# Side-chain swaps in a nanobody against an Fe2+/Zn2+ uptake regulation protein

The target is an Fe2+/Zn2+ uptake regulation protein from Thermoanaerobacteraceae.

Target sequence: MRKQEAIKKLKDHNYKLTPQRELILDIMLNQQGYLSVREIYEKVKEVFPQISIDTVYRNLSLLKNINILNETTIGNNIMYVMQKEIHNHTMKCLKCGKIFELNICPLELWINQIKDFEIVDHKIEIVGYCKDCRANKN

Starting nanobody, numbered sequentially along the chain: QVQLQESGGGLVQAGGSLRLSCAASGTISTIFMVGWYRQAPGKERELVAGITSGGILNYADSVKSRFTISRDNAKNTVYLQMNSLKPEDTAVYYCAALERETFQWDYWGQGTQVTVSS

Every structure and binding outcome described here is computed rather than measured.

## The CDR loops and the target's helices

What does F32Q, in the binder's CDR1, do to the starting design?

Prediction: The mutant ranks far worse. F32 lies against target L23, D26 and N30, whereas with glutamine the binder has no reliable placement. A flexible, polar side chain probably cannot replace the ring's nonpolar cover over L23.

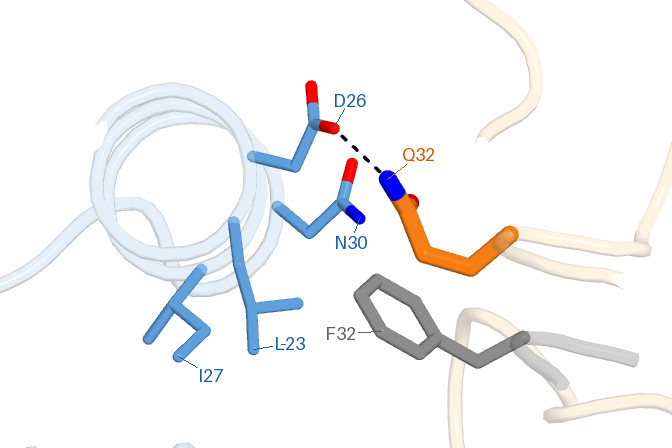
F32Q near target L23, D26, I27 and N30, with the old side chain gray, the new one orange and target residues blue. Only one of the repeated predictions is pictured each time, with dashes for its possible hydrogen bonds; the text follows the consensus of the predictions, so the two can differ.

How does L98V, in CDR3, compare with the start?

Prediction: Predicted affinity increases, making this mutant the incumbent. Leucine only grazes target E46, while valine rests against target V47, and the pose shifts. Binder F32 trades target N30 for E22, and binder M33 trades target V47 for F48. Binder T52 gains a hydrogen bond to target E22, which binder I56 stops touching. The shorter side chain may allow this reseating.

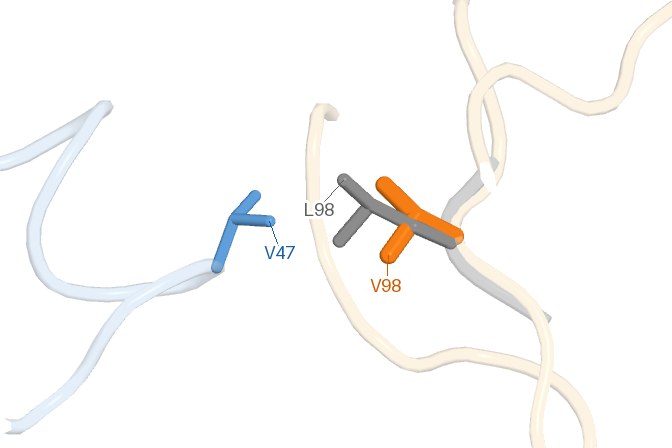
L98V beside target V47, with the old binder laid onto the new pose.

What follows from S53R in CDR2?

Prediction: Predicted affinity is much lower. Serine brushes target E22, and arginine, despite a charge complementary to that glutamate, finds no lasting partner. Its bulk may be awkward here, but the contacts do not explain so large a loss.

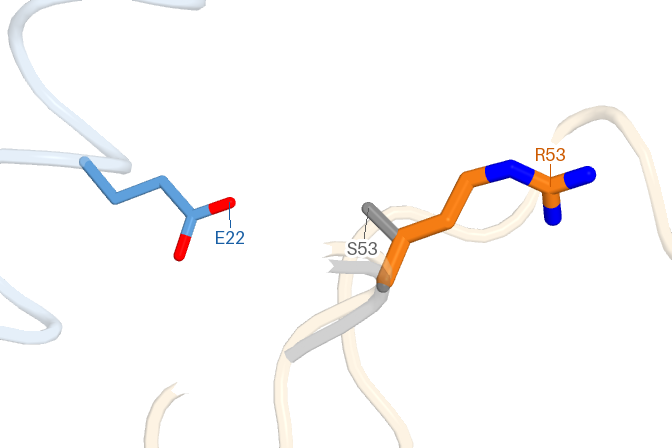
S53R near target E22.

How do F32D in CDR1 and F103V in CDR3 fare together?

Prediction: The pair ranks far below the incumbent. Binder F32 covers target E22, L23 and D26, and binder F103 covers target L23, D26, I27 and N30. Without these rings, the modelled pose is uncertain. Aspartate may be repelled by the acidic neighbours, and valine offers less surface, but the effects cannot be separated.

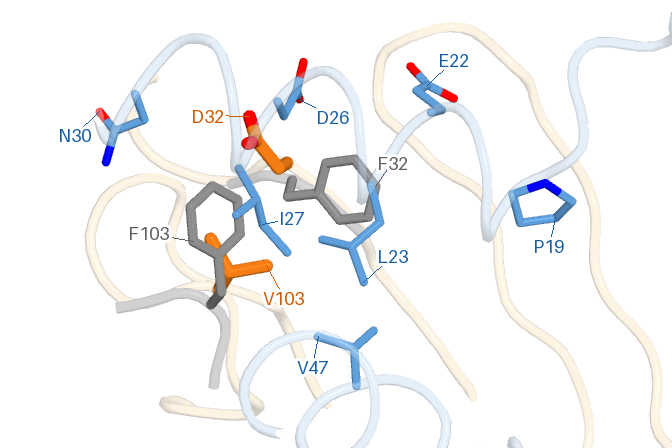
F32D and F103V laid onto the earlier pose, near target E22, L23, D26, I27 and N30.

What is the effect of V98I in CDR3?

Prediction: Predicted affinity decreases sharply. Valine sits against target V47, while the isoleucine mutant cannot be placed with confidence. Both side chains are nonpolar and β-branched, so the extra carbon suggests a tight limit on space.

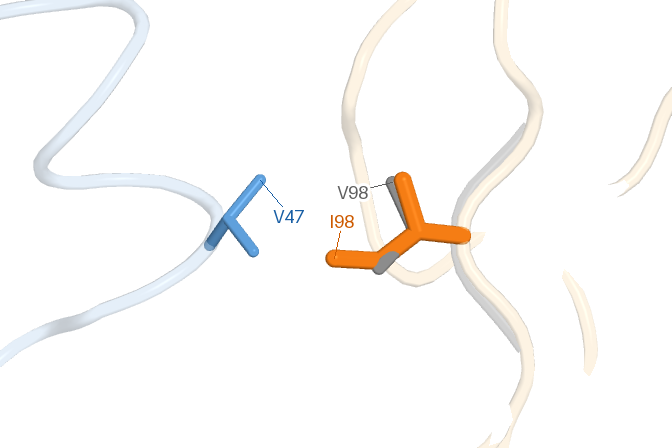
V98I laid onto the earlier pose, beside target V47.

Where does R100K, in CDR3, rank?

Prediction: It ranks about level with the incumbent, which stays. Arginine forms a salt bridge with target D26 but also lies near the positive target K3. Lysine only skims target N30. Losing an attraction and a repulsion together may roughly cancel out.

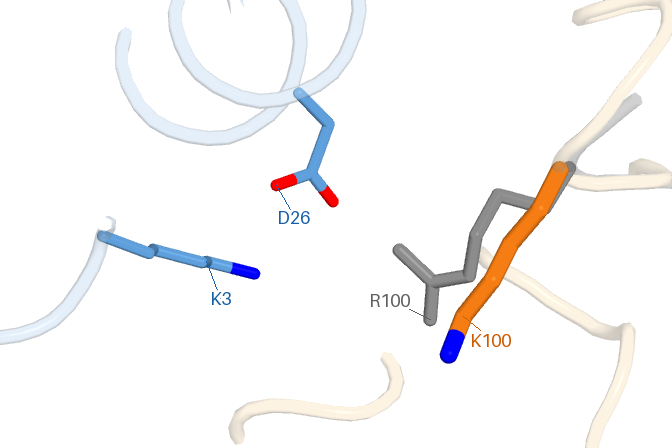
R100K near target K3 and D26.

What happens with L57I in CDR2 plus V98N in CDR3?

Prediction: Predicted affinity is far lower. Binder residue 57 lightly touches target P19 before and after, and residue 98 still meets target V47, so the contacts alone give no explanation. A polar amide against a nonpolar valine is a plausible cost, though neither swap is tested alone.

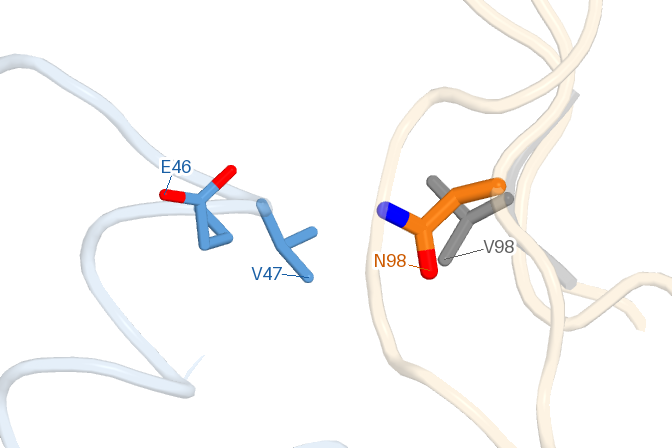
V98N beside target E46 and V47.

## CDR2 and the target's L17–E22 stretch

How does the binder respond to I56T in CDR2?

Prediction: This mutant ranks better and becomes the incumbent. Isoleucine lies along target L17, T18 and P19. Threonine gives up T18, keeps L17 and P19, and adds a hydrogen bond to target E22. Having both a methyl and a hydroxyl plausibly suits a spot where nonpolar surface borders a carboxylate.

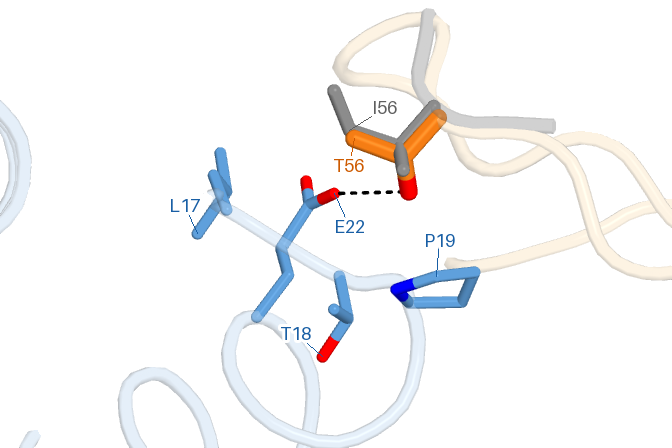
I56T among target L17, T18, P19 and E22.

What does T56F do at the same position?

Prediction: Predicted affinity decreases steeply. Threonine's contacts with target L17, P19 and E22 give way to a different pose, with the phenylalanine against target Y57, R58 and S61. The ring is probably too bulky for the original site.

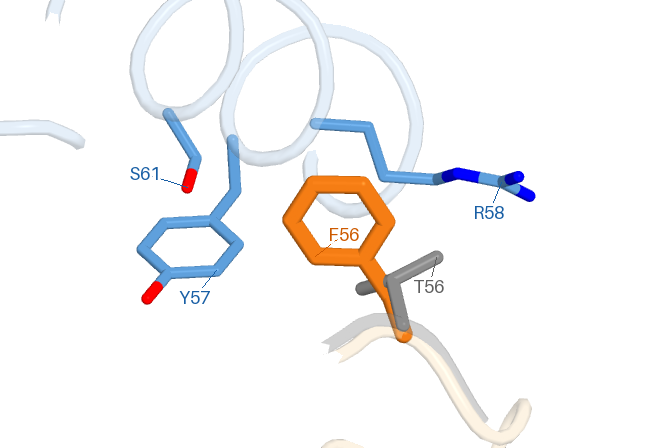
T56F near target Y57, R58 and S61, with the old binder laid onto the new pose.

How does N58L, also in CDR2, compare?

Prediction: It ranks much worse. The binder's asparagine nestles against target P19 and F48 and hydrogen-bonds to target Q20. With leucine, no dependable pose emerges. Leucine is similar in size but has no side-chain donor or acceptor, which suggests that the bond to Q20 matters.

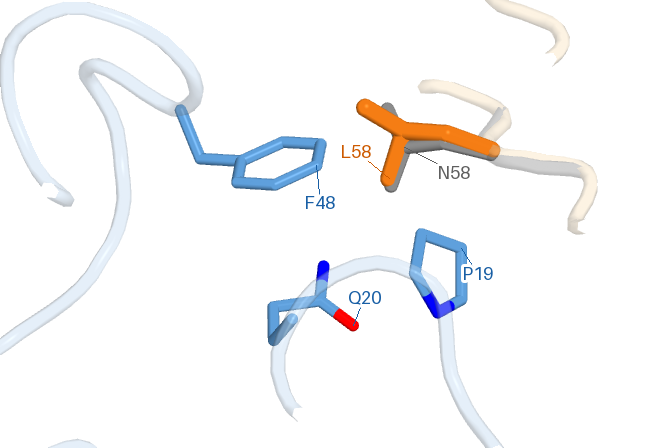
N58L laid onto the earlier pose, near target P19, Q20 and F48.

## CDR3 and the target's D26 and V47 surfaces

What comes of W105M in CDR3?

Prediction: Predicted affinity falls far below the incumbent's. Tryptophan leans on target V47 and hydrogen-bonds to the backbone of target E46 and V47. The methionine mutant has no well-defined placement. Methionine remains nonpolar but lacks the broad ring and its NH donor, both of which probably help anchor the loop.

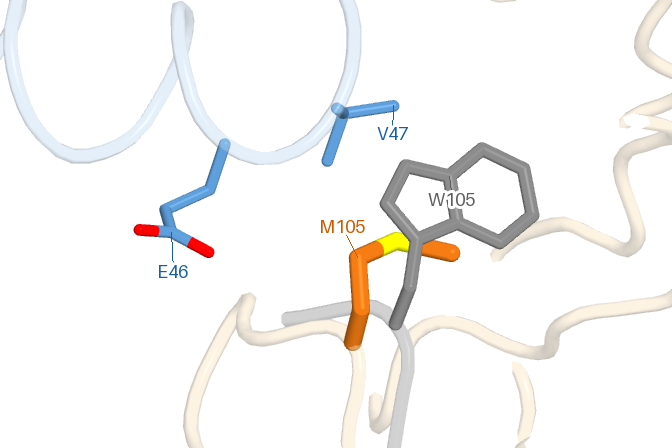
W105M near target E46 and V47.

What does V98M, in the same loop, change?

Prediction: The mutant ranks far worse. Valine's contact with target V47 is lost, and methionine meets target I78 in a different pose. Leucine, isoleucine and methionine all trail valine here, consistent with a site that has little room for longer side chains.

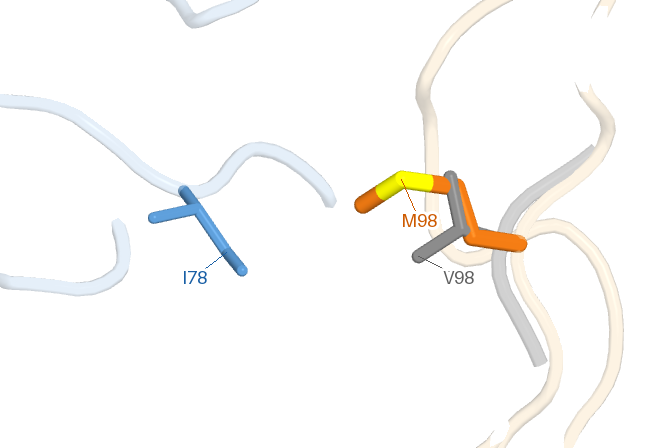
V98M beside target I78, with the old binder laid onto the new pose.

How does R100P fare in CDR3?

Prediction: Predicted affinity is much lower. In this incumbent, arginine makes only glancing contact with target D26 and N30, yet proline leaves the whole pose in doubt. Since lysine was tolerated earlier, a likely cause is that proline restricts the backbone and distorts the loop, although the lost charge could also matter.

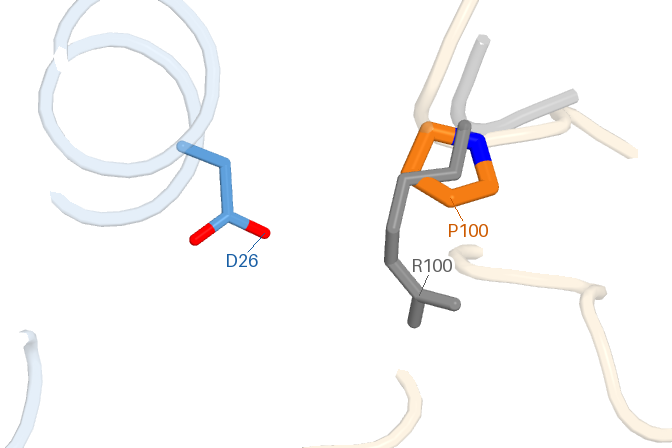
R100P laid onto the earlier pose, near target D26.

## CDR2 positions 54 to 58

What do G54S and T56L, both in CDR2, do together?

Prediction: Predicted affinity is higher, and the double mutant becomes the incumbent. Glycine hydrogen-bonds to target E22 through its backbone, and serine also bonds to E22. Leucine gives up threonine's hydrogen bond but lies against target L17, P19 and E22.

Elsewhere, the binder's framework L47 gains contact with target F48. Binder F32 loses target D26, binder Q104 loses target E46, and binder T52 is less snug against target E22 while still hydrogen-bonding to it. Serine may satisfy the carboxylate while leucine adds nonpolar cover, but neither swap can be credited alone.

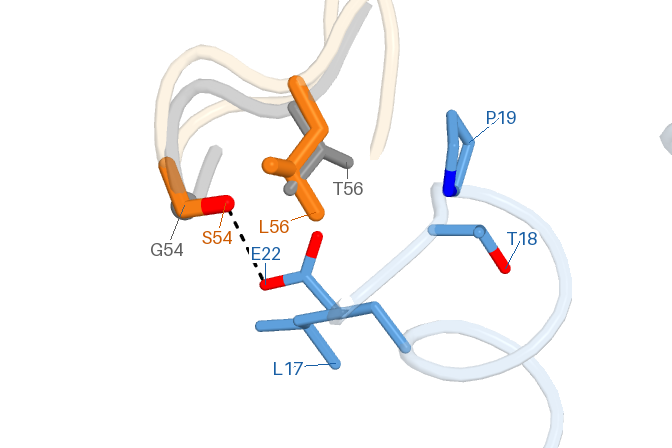
G54S and T56L among target L17, T18, P19 and E22.

What is the result of N58H in CDR2?

Prediction: It ranks far worse than the incumbent. Asparagine's contacts with target P19, Q20 and F48 disappear, and histidine hydrogen-bonds to target E71 in another pose. Together with the leucine result, this suggests that the site needs both the amide's hydrogen bonding and its compact shape.

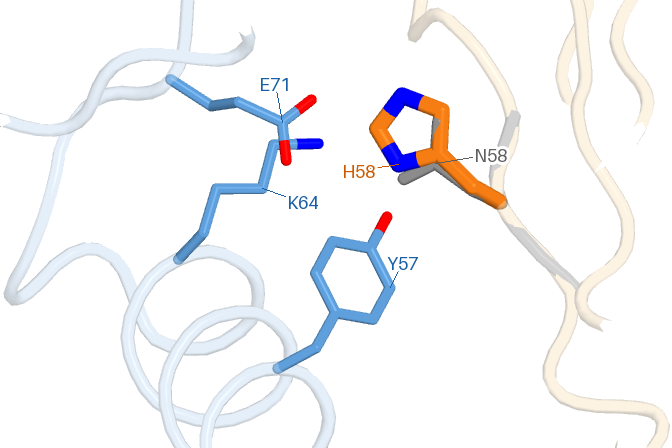
N58H near target Y57, K64 and E71, with the old binder laid onto the new pose.

## The whole interface

The best design carries G54S, T56L and L98V, with position 56 passing from isoleucine through threonine to leucine. It ranks far better than the start, and its interface is predicted with confidence.

Final sequence: QVQLQESGGGLVQAGGSLRLSCAASGTISTIFMVGWYRQAPGKERELVAGITSSGLLNYADSVKSRFTISRDNAKNTVYLQMNSLKPEDTAVYYCAAVERETFQWDYWGQGTQVTVSS

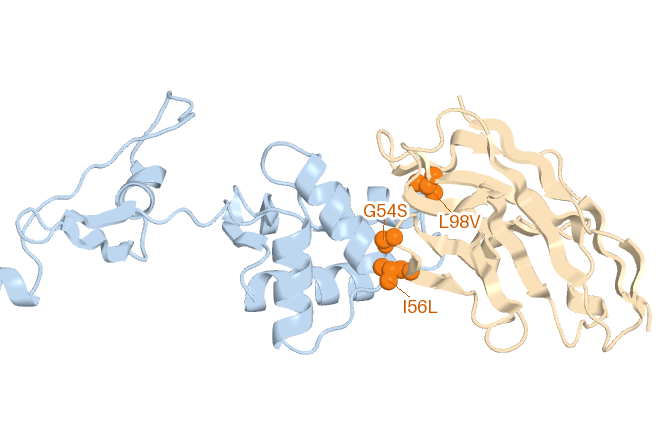
The final complex, with the target pale blue, the binder pale orange and side chains that differ from the start as orange spheres.

Against the target's L23 helix, the predictions favor keeping the binder's aromatic F32 and F103, although F103 is changed only in a pair. At target V47, they favor a small, nonpolar valine at binder position 98, along with W105 for its ring and its hydrogen bonds to the target backbone. Binder M33 and L47 add nonpolar contact with target F48.

In CDR2, they favor hydroxyl-bearing T52 and S54 facing target E22, a medium-sized residue such as leucine or threonine at position 56 over target L17 and P19, and asparagine at 58 to reach target Q20. In CDR3, R100 pairs with target D26 in the final design, though lysine ranks similarly in an earlier one.

In the binder, the predictions argue against polar replacements at 32, arginine at 53, phenylalanine at 56, leucine or histidine at 58, side chains larger than valine at 98, proline at 100 and methionine at 105.